User: The target is a FeoA family protein from Desulfovibrionaceae, and the binder is an antibody Fv.

Target: MCSLCSHKPLSDFPSGSTVTIERFCDCAGGQCRCRLCALGLTPGTRVIVDSAGPGGCRIRVRGADLVIGQGMAEKVLASPVQN

Starting design: VH: QVQLVQSGAEVKKPGSSVKVSCKASGYSITSFNIHWVRQAPGQGLEWIGYIDSEDDEIEYNQKFKDKATITADESTNTAYMELSSLRSEDTAVYYCARRGNSLAYWGQGTLVTVSS VL: DIQMTQSPSTLSASVGDRVTITCSASSSILGVHWYQQKPGKAPKLLIYTVDNLLSGVPARFSGSGSGTEFTLTISSLQPDDFATYYCHQSFKLPLTFGQGTKVEVK

In silico complex, binder last:
Amino acid sequence: MCSLCSHKPLSDFPSGSTVTIERFCDCAGGQCRCRLCALGLTPGTRVIVDSAGPGGCRIRVRGADLVIGQGMAEKVLASPVQN
Amino acid sequence: QVQLVQSGAEVKKPGSSVKVSCKASGYSITSFNIHWVRQAPGQGLEWIGYIDSEDDEIEYNQKFKDKATITADESTNTAYMELSSLRSEDTAVYYCARRGNSLAYWGQGTLVTVSS
Amino acid sequence: DIQMTQSPSTLSASVGDRVTITCSASSSILGVHWYQQKPGKAPKLLIYTVDNLLSGVPARFSGSGSGTEFTLTISSLQPDDFATYYCHQSFKLPLTFGQGTKVEVK
């Protein structure tokens, strides 16, 4: 129960974290949501956070490596995957 | 290094309008949404709306939909909020804030006073 | 609309006291953010998403909660902590704030 309440932006996870995308913030518009979905950043998706910094967030999603900007990473809320 | 600098205080008559500016530095306004929040004297915080200038999308609190107009100018890295048909109950400090993981960067506030 | 209700509205405390502020949401939300505001200043973010302390915020501040009930705790109140505190939810539009809790000198 309480572990599900620890949702935070992709950019806030330590390097090497495996997380599940839970929801978006500040992304109520259709174009914002389409942009995130086109990158594969949909709710329920597992993502590995390789690194995060001022230049953006490097992640692995659906077997592909990609870099997303810090503003975009901060719109994506995720929770840690339990071992 | 991230900074939001707002325009100065305004004294306005009922029925007039005012446009508050919020100039961002240290980043591009297309990278993060800008939110507007007001605080009437001695009162709490009320969310007005935000602009997503990357996707050209604006969300308003329905309470302010007919009162506020939020815009941005990427070329000057500046967001704006215009308040129309001013009444005395519109007297408040108006803040802009950058949304990242939360509203961590705030402008200094702009006092708008509406009096006869 | 998600109504955020803080308790208490005003709290009198002394330096060294443990201070707890609660925030109740009218329906279940994933979390709240906590802000501190002093007179004439913009709100300052302390904690985002329940329990994530912002860099530079003293460790005496902590957050907890889930569902509809959230708390901000100051483990040992310092003179700098006399201020008004707001909870904020940013998960459903319209974004809403609690009405504030003023922590003042006893």
């Amino acid at each position: 129960m309480c572990s599900l309440c620890s949702h935070k932006p992709l950019s806030d996870f330590p390097s090497g974290s495996t997380v599940t995308i839970e929801r978006f913030c500040d992304c109520a518009g259709g174009q914002c949501r389409c942009r995130l979905c086109a990158l594969g950043l949909t709710p329920g998706t597992r993502v590995i956070v390789d690194s995060a910094g001022p230049g953006g967030c490097r992640i692995r999603v659906r077997g592909a490596d990609l870099v997303i900007g810090q503003g975009m990473a901060e719109k994506v809320l995720a929770s840690p995957v339990q071992n | 290094q991230v900074q939001l600098v707002q325009s100065g205080a305004e004294v306005k008559k009922p029925g007039s309008s005012v446009k508050v500016s919020c100039k961002a530095s240290g980043y591009s306004i297309t990278s993060f949404n800008i939110h507007w929040v007001r605080q009437a004297p001695g009162q709490g915080l009320e969310w007005i709306g935000y602009i997503d200038s990357e996707d050209d999308e604006i969300e308003y609190n329905q309470k302010f939909k007919d009162k506020a107009t939020i815009t941005a100018d990427e070329s000057t890295n500046t967001a704006y909020m215009e308040l129309s048909s001013l009444r005395s109950e519109d007297t408040a400090v108006y803040y802009c804030a950058r949304r990242g993981n939360s509203l961590a960067y705030w402008g200094q506030g702009t006092l708008v006073t509406v009096s006869s | 609309d998600i109504q955020m209700t803080q308790s208490p509205s005003t709290l009198s405390a002394s330096v060294g006291d443990r201070v707890t502020i609660t925030c109740s949401a009218s329906s279940s939300i994933l979390g709240v953010h906590w802000y501190q505001q002093k007179p004439g200043k913009a709100p300052k973010l302390l904690i985002y998403t329940v329990d994530n302390l912002l860099s530079g915020v003293p460790a005496r501040f902590s957050g907890s909660g889930s569902g509809t009930e959230f708390t901000l705790t100051i483990s040992s109140l310092q003179p700098d902590d006399f201020a008004t505190y707001y909870c904020h939810q940013s998960f459903k539009l319209p974004l809403t704030f609690g009405q504030g809790t003023k922590v003042e000198v006893k």

What is the site like?

Model: It centres on a target loop containing D26, flanked by helices bearing R35, E74 and K75, a strand bearing R23, and a loop containing H7 and D12. All structures and binding changes here come from computational prediction, not measurement. Numbering runs sequentially along each chain, and each trial modifies the template, meaning the best design so far.

User: Heavy-chain E59 rests against target A28. Does E to Y at position 59 make the binder less effective?

Model: Yes, it is predicted to be less effective. No reliable pose emerges, so the cause is unclear.

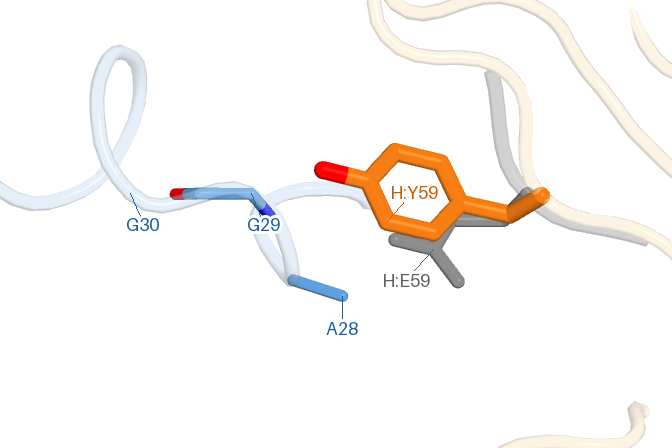
Heavy-chain E to Y at position 59, overlaid on the template's pose near target A28, G29 and G30, with the old side chain gray, the new orange and the target blue. These views use one predicted model apiece and draw its polar contacts as dashes; a bond that most other predictions lack is treated as absent in the text.

User: Heavy-chain F32 touches target Q70 and G71, light-chain L30 touches target H7 and R23, and light-chain Y48 hydrogen-bonds to target D12. What do F to D at 32, L to Q at 30 and Y to G at 48 do together?

Model: They weaken predicted binding and leave the docking uncertain. Losing three packing surfaces may be responsible.

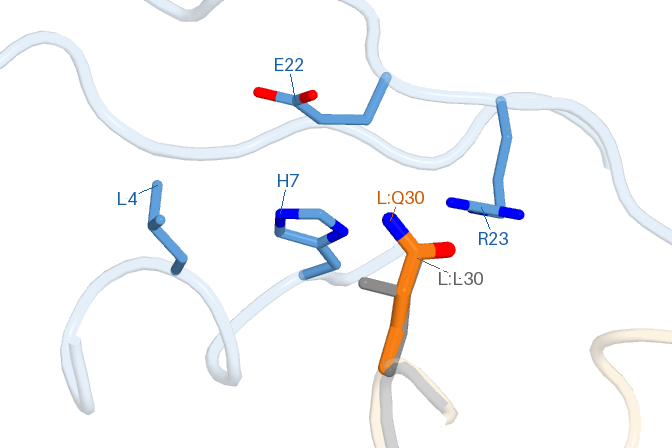
Light-chain L to Q at position 30, overlaid near target H7 and R23.

User: Heavy-chain Y50 and E57 hydrogen-bond to the target backbone, and heavy-chain D55 pairs with target R35. Is combining Y to F at 50, D to A at 55 and E to L at 57 neutral?

Model: No, it is modelled as detrimental, with no dependable pose. Each swap removes a polar group that the site probably uses.

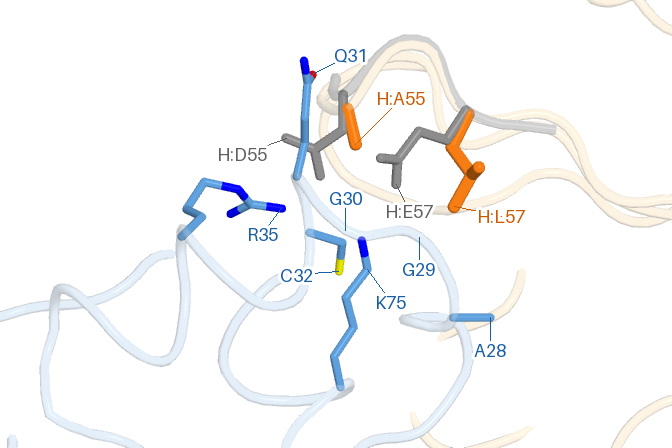
Heavy-chain E to L at position 57 and D to A at 55, overlaid near target G30, Q31 and R35.

User: Light-chain F91 leans on target L77. Is F to N at position 91 a gain or a loss?

Model: Seemingly a loss, by the prediction. The complex is unresolved, but small, polar asparagine may be a poor substitute for a hydrophobic ring.

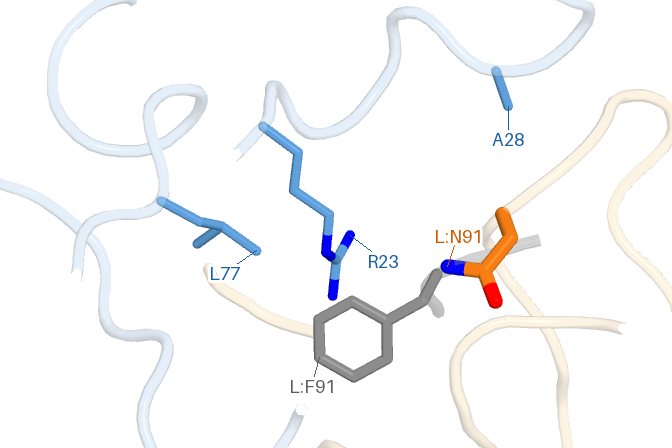
Light-chain F to N at position 91, near target R23, A28 and L77.

User: Is it true that F to K at heavy-chain position 32, which covers target Q70 and G71, leaves binding unaffected?

Model: No, binding is expected to drop. There is no trustworthy pose, though a flat ring plausibly suits this helix surface better than a flexible, charged chain.

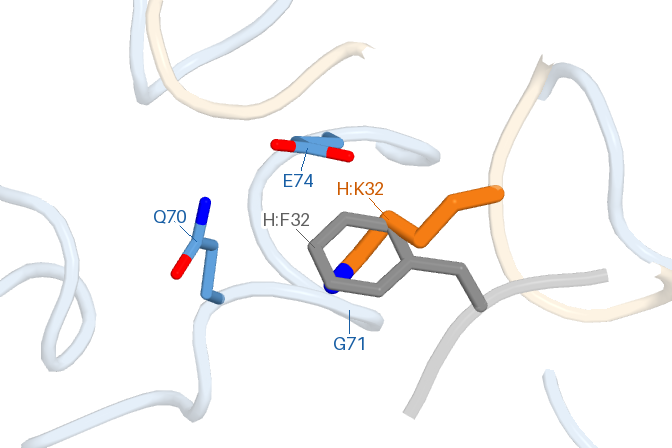
Heavy-chain F to K at position 32, near target Q70, G71 and E74.

User: Heavy-chain R99 forms a salt bridge with target D26. Does R to H at position 99 impair binding?

Model: Yes, computed binding falls, and the placement is uncertain. Histidine, shorter and mostly uncharged, probably cannot maintain the bridge.

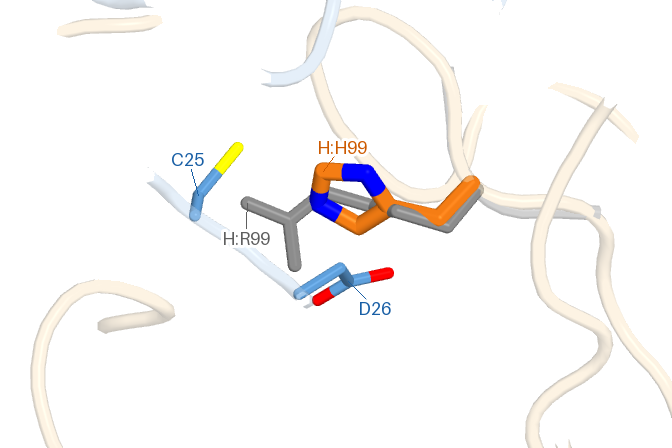
Heavy-chain R to H at position 99, overlaid near target C25 and D26.

User: Light-chain L30 lies against target H7 and R23. What does L to Y at position 30 do?

Model: It greatly strengthens predicted binding and enters the template. Tyrosine touches the same residues, and its ring may fit their flat side-chain groups better. Light-chain F91 also shifts from target L77 to R23, and heavy-chain Y50 gains a hydrogen bond to the backbone of target C27.

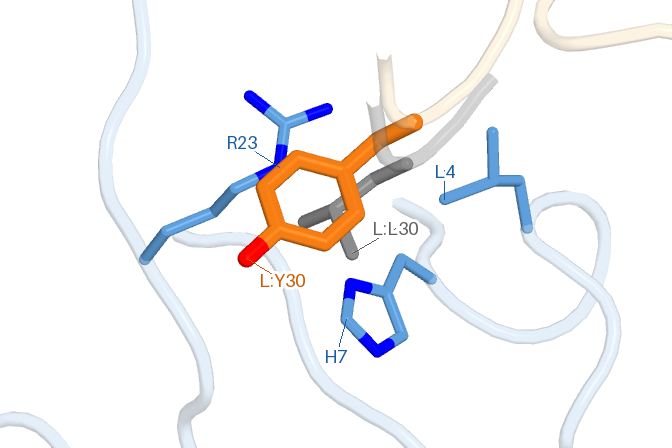
Light-chain L to Y at position 30, near target H7 and R23.

User: Heavy-chain G100 grazes target E74, light-chain S90 grazes target R23 and C25, and light-chain L95 has no lasting contact. Is combining G to Y at 100, S to D at 90 and L to Y at 95 neutral?

Model: No, it is predicted to be beneficial, and all three join the template. Light-chain Y95 hydrogen-bonds to the backbone and side chain of target D26, light-chain D90 settles against target C25, and heavy-chain Y100 remains peripheral. The new bonds are a plausible reason, but no swap is isolated.

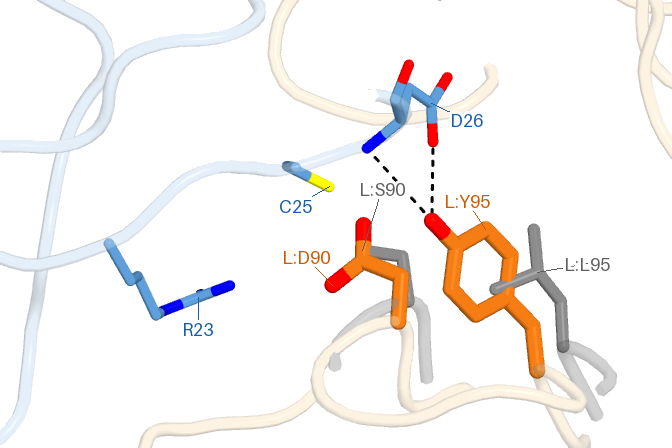
Light-chain S to D at position 90 and L to Y at 95, near target R23, C25 and D26.

User: Heavy-chain F32 meets target Q70 and G71, while light-chain Y48 and Y95 bond to target D12 and D26 respectively. Are F to W at 32, Y to F at 48 and Y to L at 95 a gain or a loss?

Model: Seemingly a large loss, with no convincing modelled pose. Removing two hydroxyls that serve target aspartates may matter, as may tryptophan's bulk.

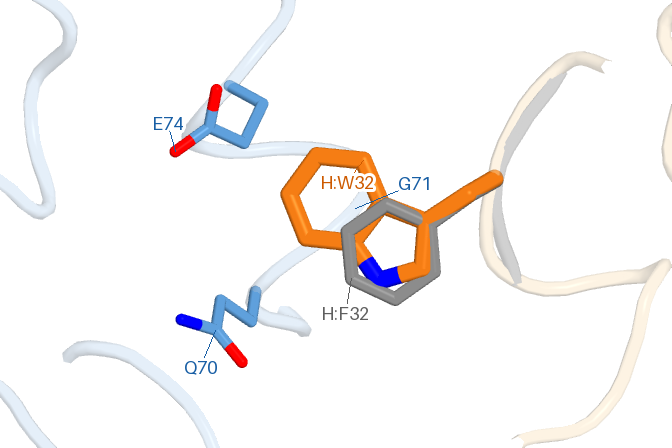
Heavy-chain F to W at position 32, overlaid near target Q70, G71 and E74.

User: Heavy-chain Y50 bonds to the target backbone from D26 to A28, and light-chain Y30 and F91 both touch target R23. Do Y to E at 50, Y to M at 30 and F to V at 91 leave binding unaffected?

Model: No, predicted binding drops. Heavy-chain E50 sits near target D26, where like charges probably repel. Light-chain M30 keeps its packing partners, but light-chain V91 hardly reaches target R23, so the cost may be shared.

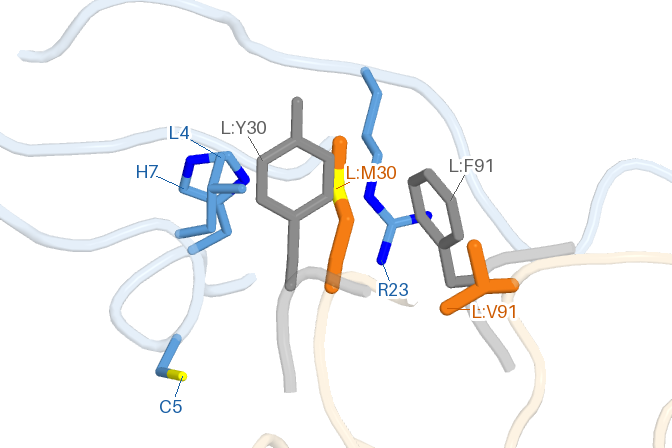
Light-chain Y to M at position 30 and F to V at 91, near target H7 and R23.

User: Heavy-chain N101 makes a backbone hydrogen bond to target E74. Does N to R at position 101 make the binder less effective?

Model: No, it is predicted to be more effective, and becomes the template. Arginine keeps that bond, forms salt bridges with target D12 and E74, hydrogen-bonds to target S11 and lies against target P9. Its length and positive charge appear well matched to the gap between two acids.

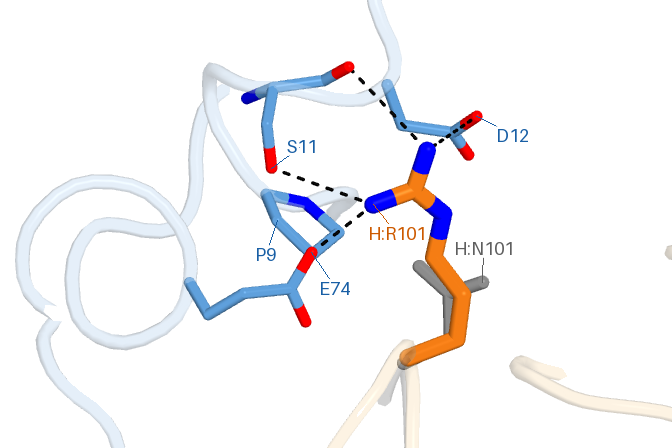
Heavy-chain N to R at position 101, near target P9, S11, D12 and E74.

User: Besides those heavy-chain R101 contacts, heavy-chain D55 pairs with target R35, and heavy-chain Y100 brushes target Q70 and E74. What do D to I at 55, Y to H at 100 and R to Y at 101 do?

Model: They weaken modelled binding. Heavy-chain H100 bonds to target E74 and heavy-chain E54 pairs with target R35, but these apparently cannot offset the salt bridges lost at heavy-chain positions 55 and 101.

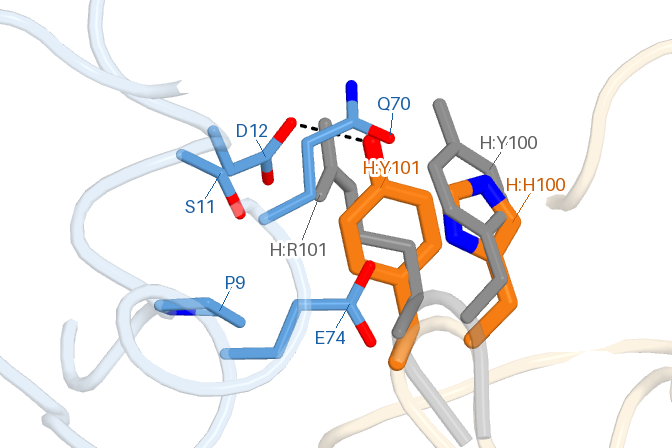
Heavy-chain R to Y at position 101 and Y to H at 100, near target D12, Q70 and E74.

User: Heavy-chain R99 touches target C25 and pairs with target D26. Is R to Y at position 99 neutral?

Model: No, it is computed to be highly detrimental. Tyrosine contacts target C25, D26 and E74, but the salt bridge goes, and heavy-chain Y50 loses its bonds to the backbone of target D26 and C27. Packing seems unable to replace the charge.

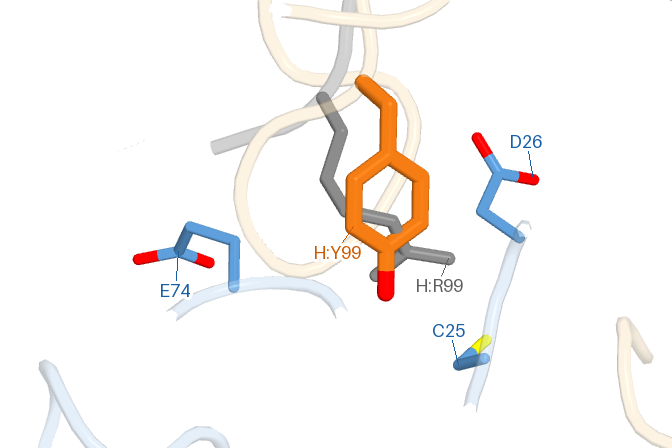
Heavy-chain R to Y at position 99, near target C25, D26 and E74.

User: Heavy-chain Y50 bonds to the backbone of target D26, C27 and A28. Is Y to F at position 50, alone, a gain or a loss?

Model: A predicted loss. The ring still lies against target D26 and A28, but its hydrogen bonds vanish, suggesting that the hydroxyl matters.

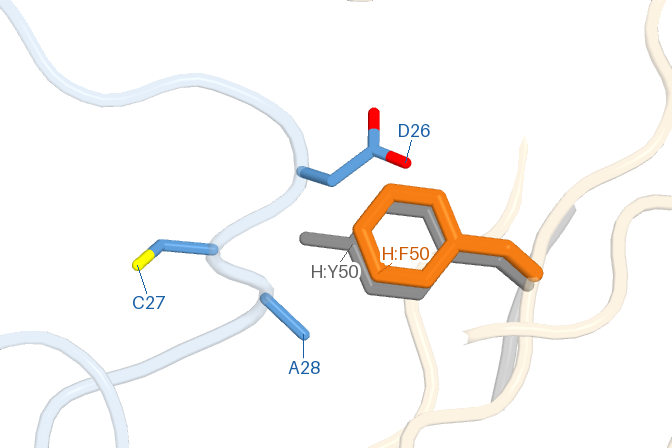
Heavy-chain Y to F at position 50, near target D26, C27 and A28.

User: Light-chain D90 and F91 touch target C25 and R23 respectively, and light-chain L93 skims target A28. Is binding unaffected by D to I at 90, F to Y at 91 and L to V at 93?

Model: No, it is expected to drop sharply. Light-chain Y91 adds a backbone hydrogen bond to target R23, but light-chain I90 makes only faint contact and light-chain V93 none that lasts. Heavy-chain R101 also loses contacts with target P9 and S11, so the disturbance may spread.

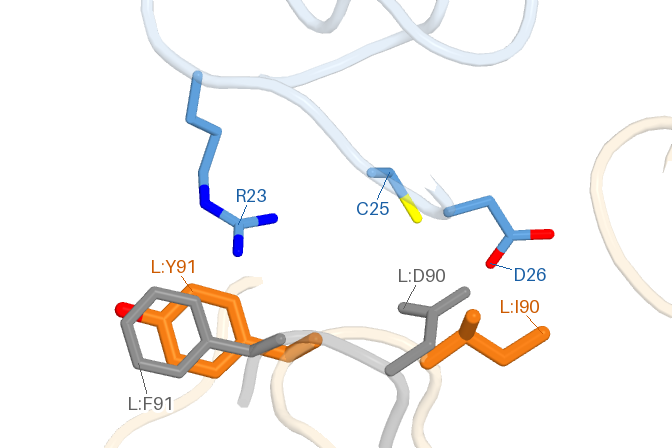
Light-chain F to Y at position 91 and D to I at 90, near target R23, C25 and D26.

User: Heavy-chain F32 sits on target Q70 and G71. Does F to Y at position 32 make the binder less effective?

Model: No, it is predicted to be about equally effective, and the template stays. The retained ring probably does the work, as a new hydrogen bond to target Q70 brings no evident benefit.

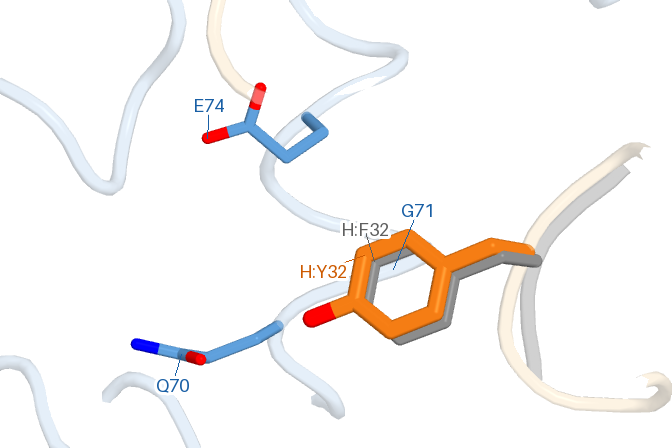
Heavy-chain F to Y at position 32, near target Q70, G71 and E74.

User: Heavy-chain D55 pairs with target R35, heavy-chain Y100 brushes target Q70 and E74, and light-chain T49 touches target S6. What do D to S at 55, Y to D at 100 and T to N at 49 do?

Model: They greatly weaken computed binding. Light-chain N49 bonds to the backbone of target H7, but heavy-chain S55 scarcely reaches target R35, which now pairs with heavy-chain D52. Heavy-chain D100 puts an acid near target E74, and heavy-chain R101 loses its bonds to target S11. Several of these changes could contribute.

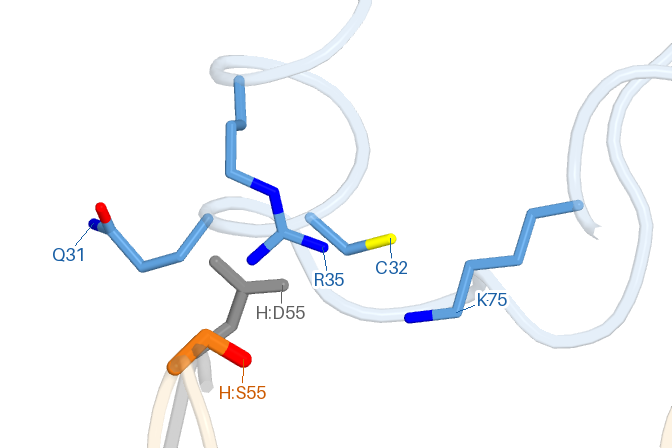
Heavy-chain D to S at position 55, near target Q31, C32 and R35.

User: Heavy-chain N33 bonds to target D26 and K75, while heavy-chain D52 and R99 pair with target K75 and D26 respectively. Is combining N to R at 33, D to L at 52 and R to K at 99 neutral?

Model: No, it is predicted to be very detrimental, with no credible pose. Removing an acid and adding a positive charge near target K75 is probably unfavorable, and lysine may not reproduce arginine's hold on target D26.

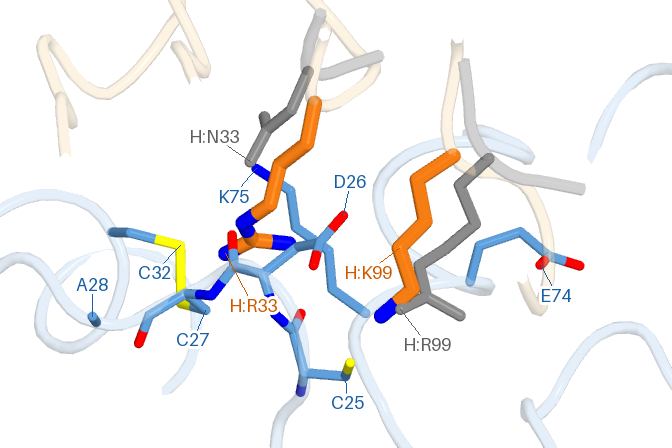
Heavy-chain N to R at position 33 and R to K at 99, overlaid near target D26 and K75.

User: Which design comes out best?

Model: The template carrying light-chain Y30, D90 and Y95 with heavy-chain Y100 and R101. It has a confidently modelled interface and is predicted to bind far better than the start.

Final design: VH: QVQLVQSGAEVKKPGSSVKVSCKASGYSITSFNIHWVRQAPGQGLEWIGYIDSEDDEIEYNQKFKDKATITADESTNTAYMELSSLRSEDTAVYYCARRYRSLAYWGQGTLVTVSS VL: DIQMTQSPSTLSASVGDRVTITCSASSSIYGVHWYQQKPGKAPKLLIYTVDNLLSGVPARFSGSGSGTEFTLTISSLQPDDFATYYCHQDFKLPYTFGQGTKVEVK

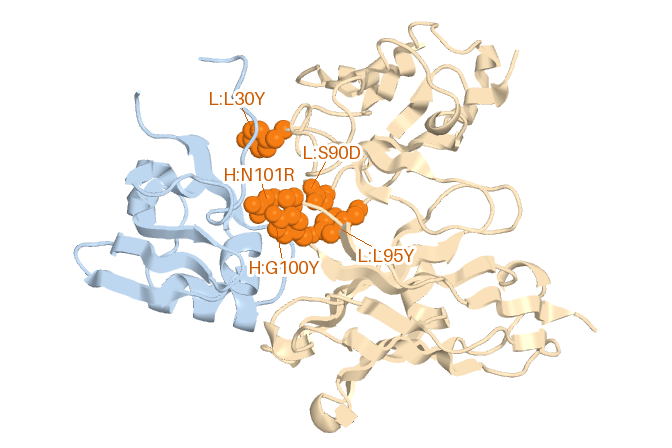
The whole final complex, with the target pale blue, the binder pale orange and side chains that differ from the start as orange spheres.

User: What does this target want from a binder?

Model: The predictions favor a polar network around target D26: arginine at heavy-chain 99 and tyrosine at heavy-chain 50, supported by heavy-chain N33 and H35 and light-chain Y95. They also favor complementary charges, with heavy-chain R101 spanning target D12 and E74, and heavy-chain D52 and D55 facing target K75 and R35. Support for those acids and for light-chain Y95 comes only from contacts and combined swaps.

Aromatic rings suit the flanks: tyrosine at light-chain 30, phenylalanine at light-chain 91, and either at heavy-chain 32. The predictions argue against trading those rings for small polar or charged side chains, placing acids beside target acids, putting tyrosine at heavy-chain 59, or giving up the central salt bridge and hydrogen bonds for packing alone.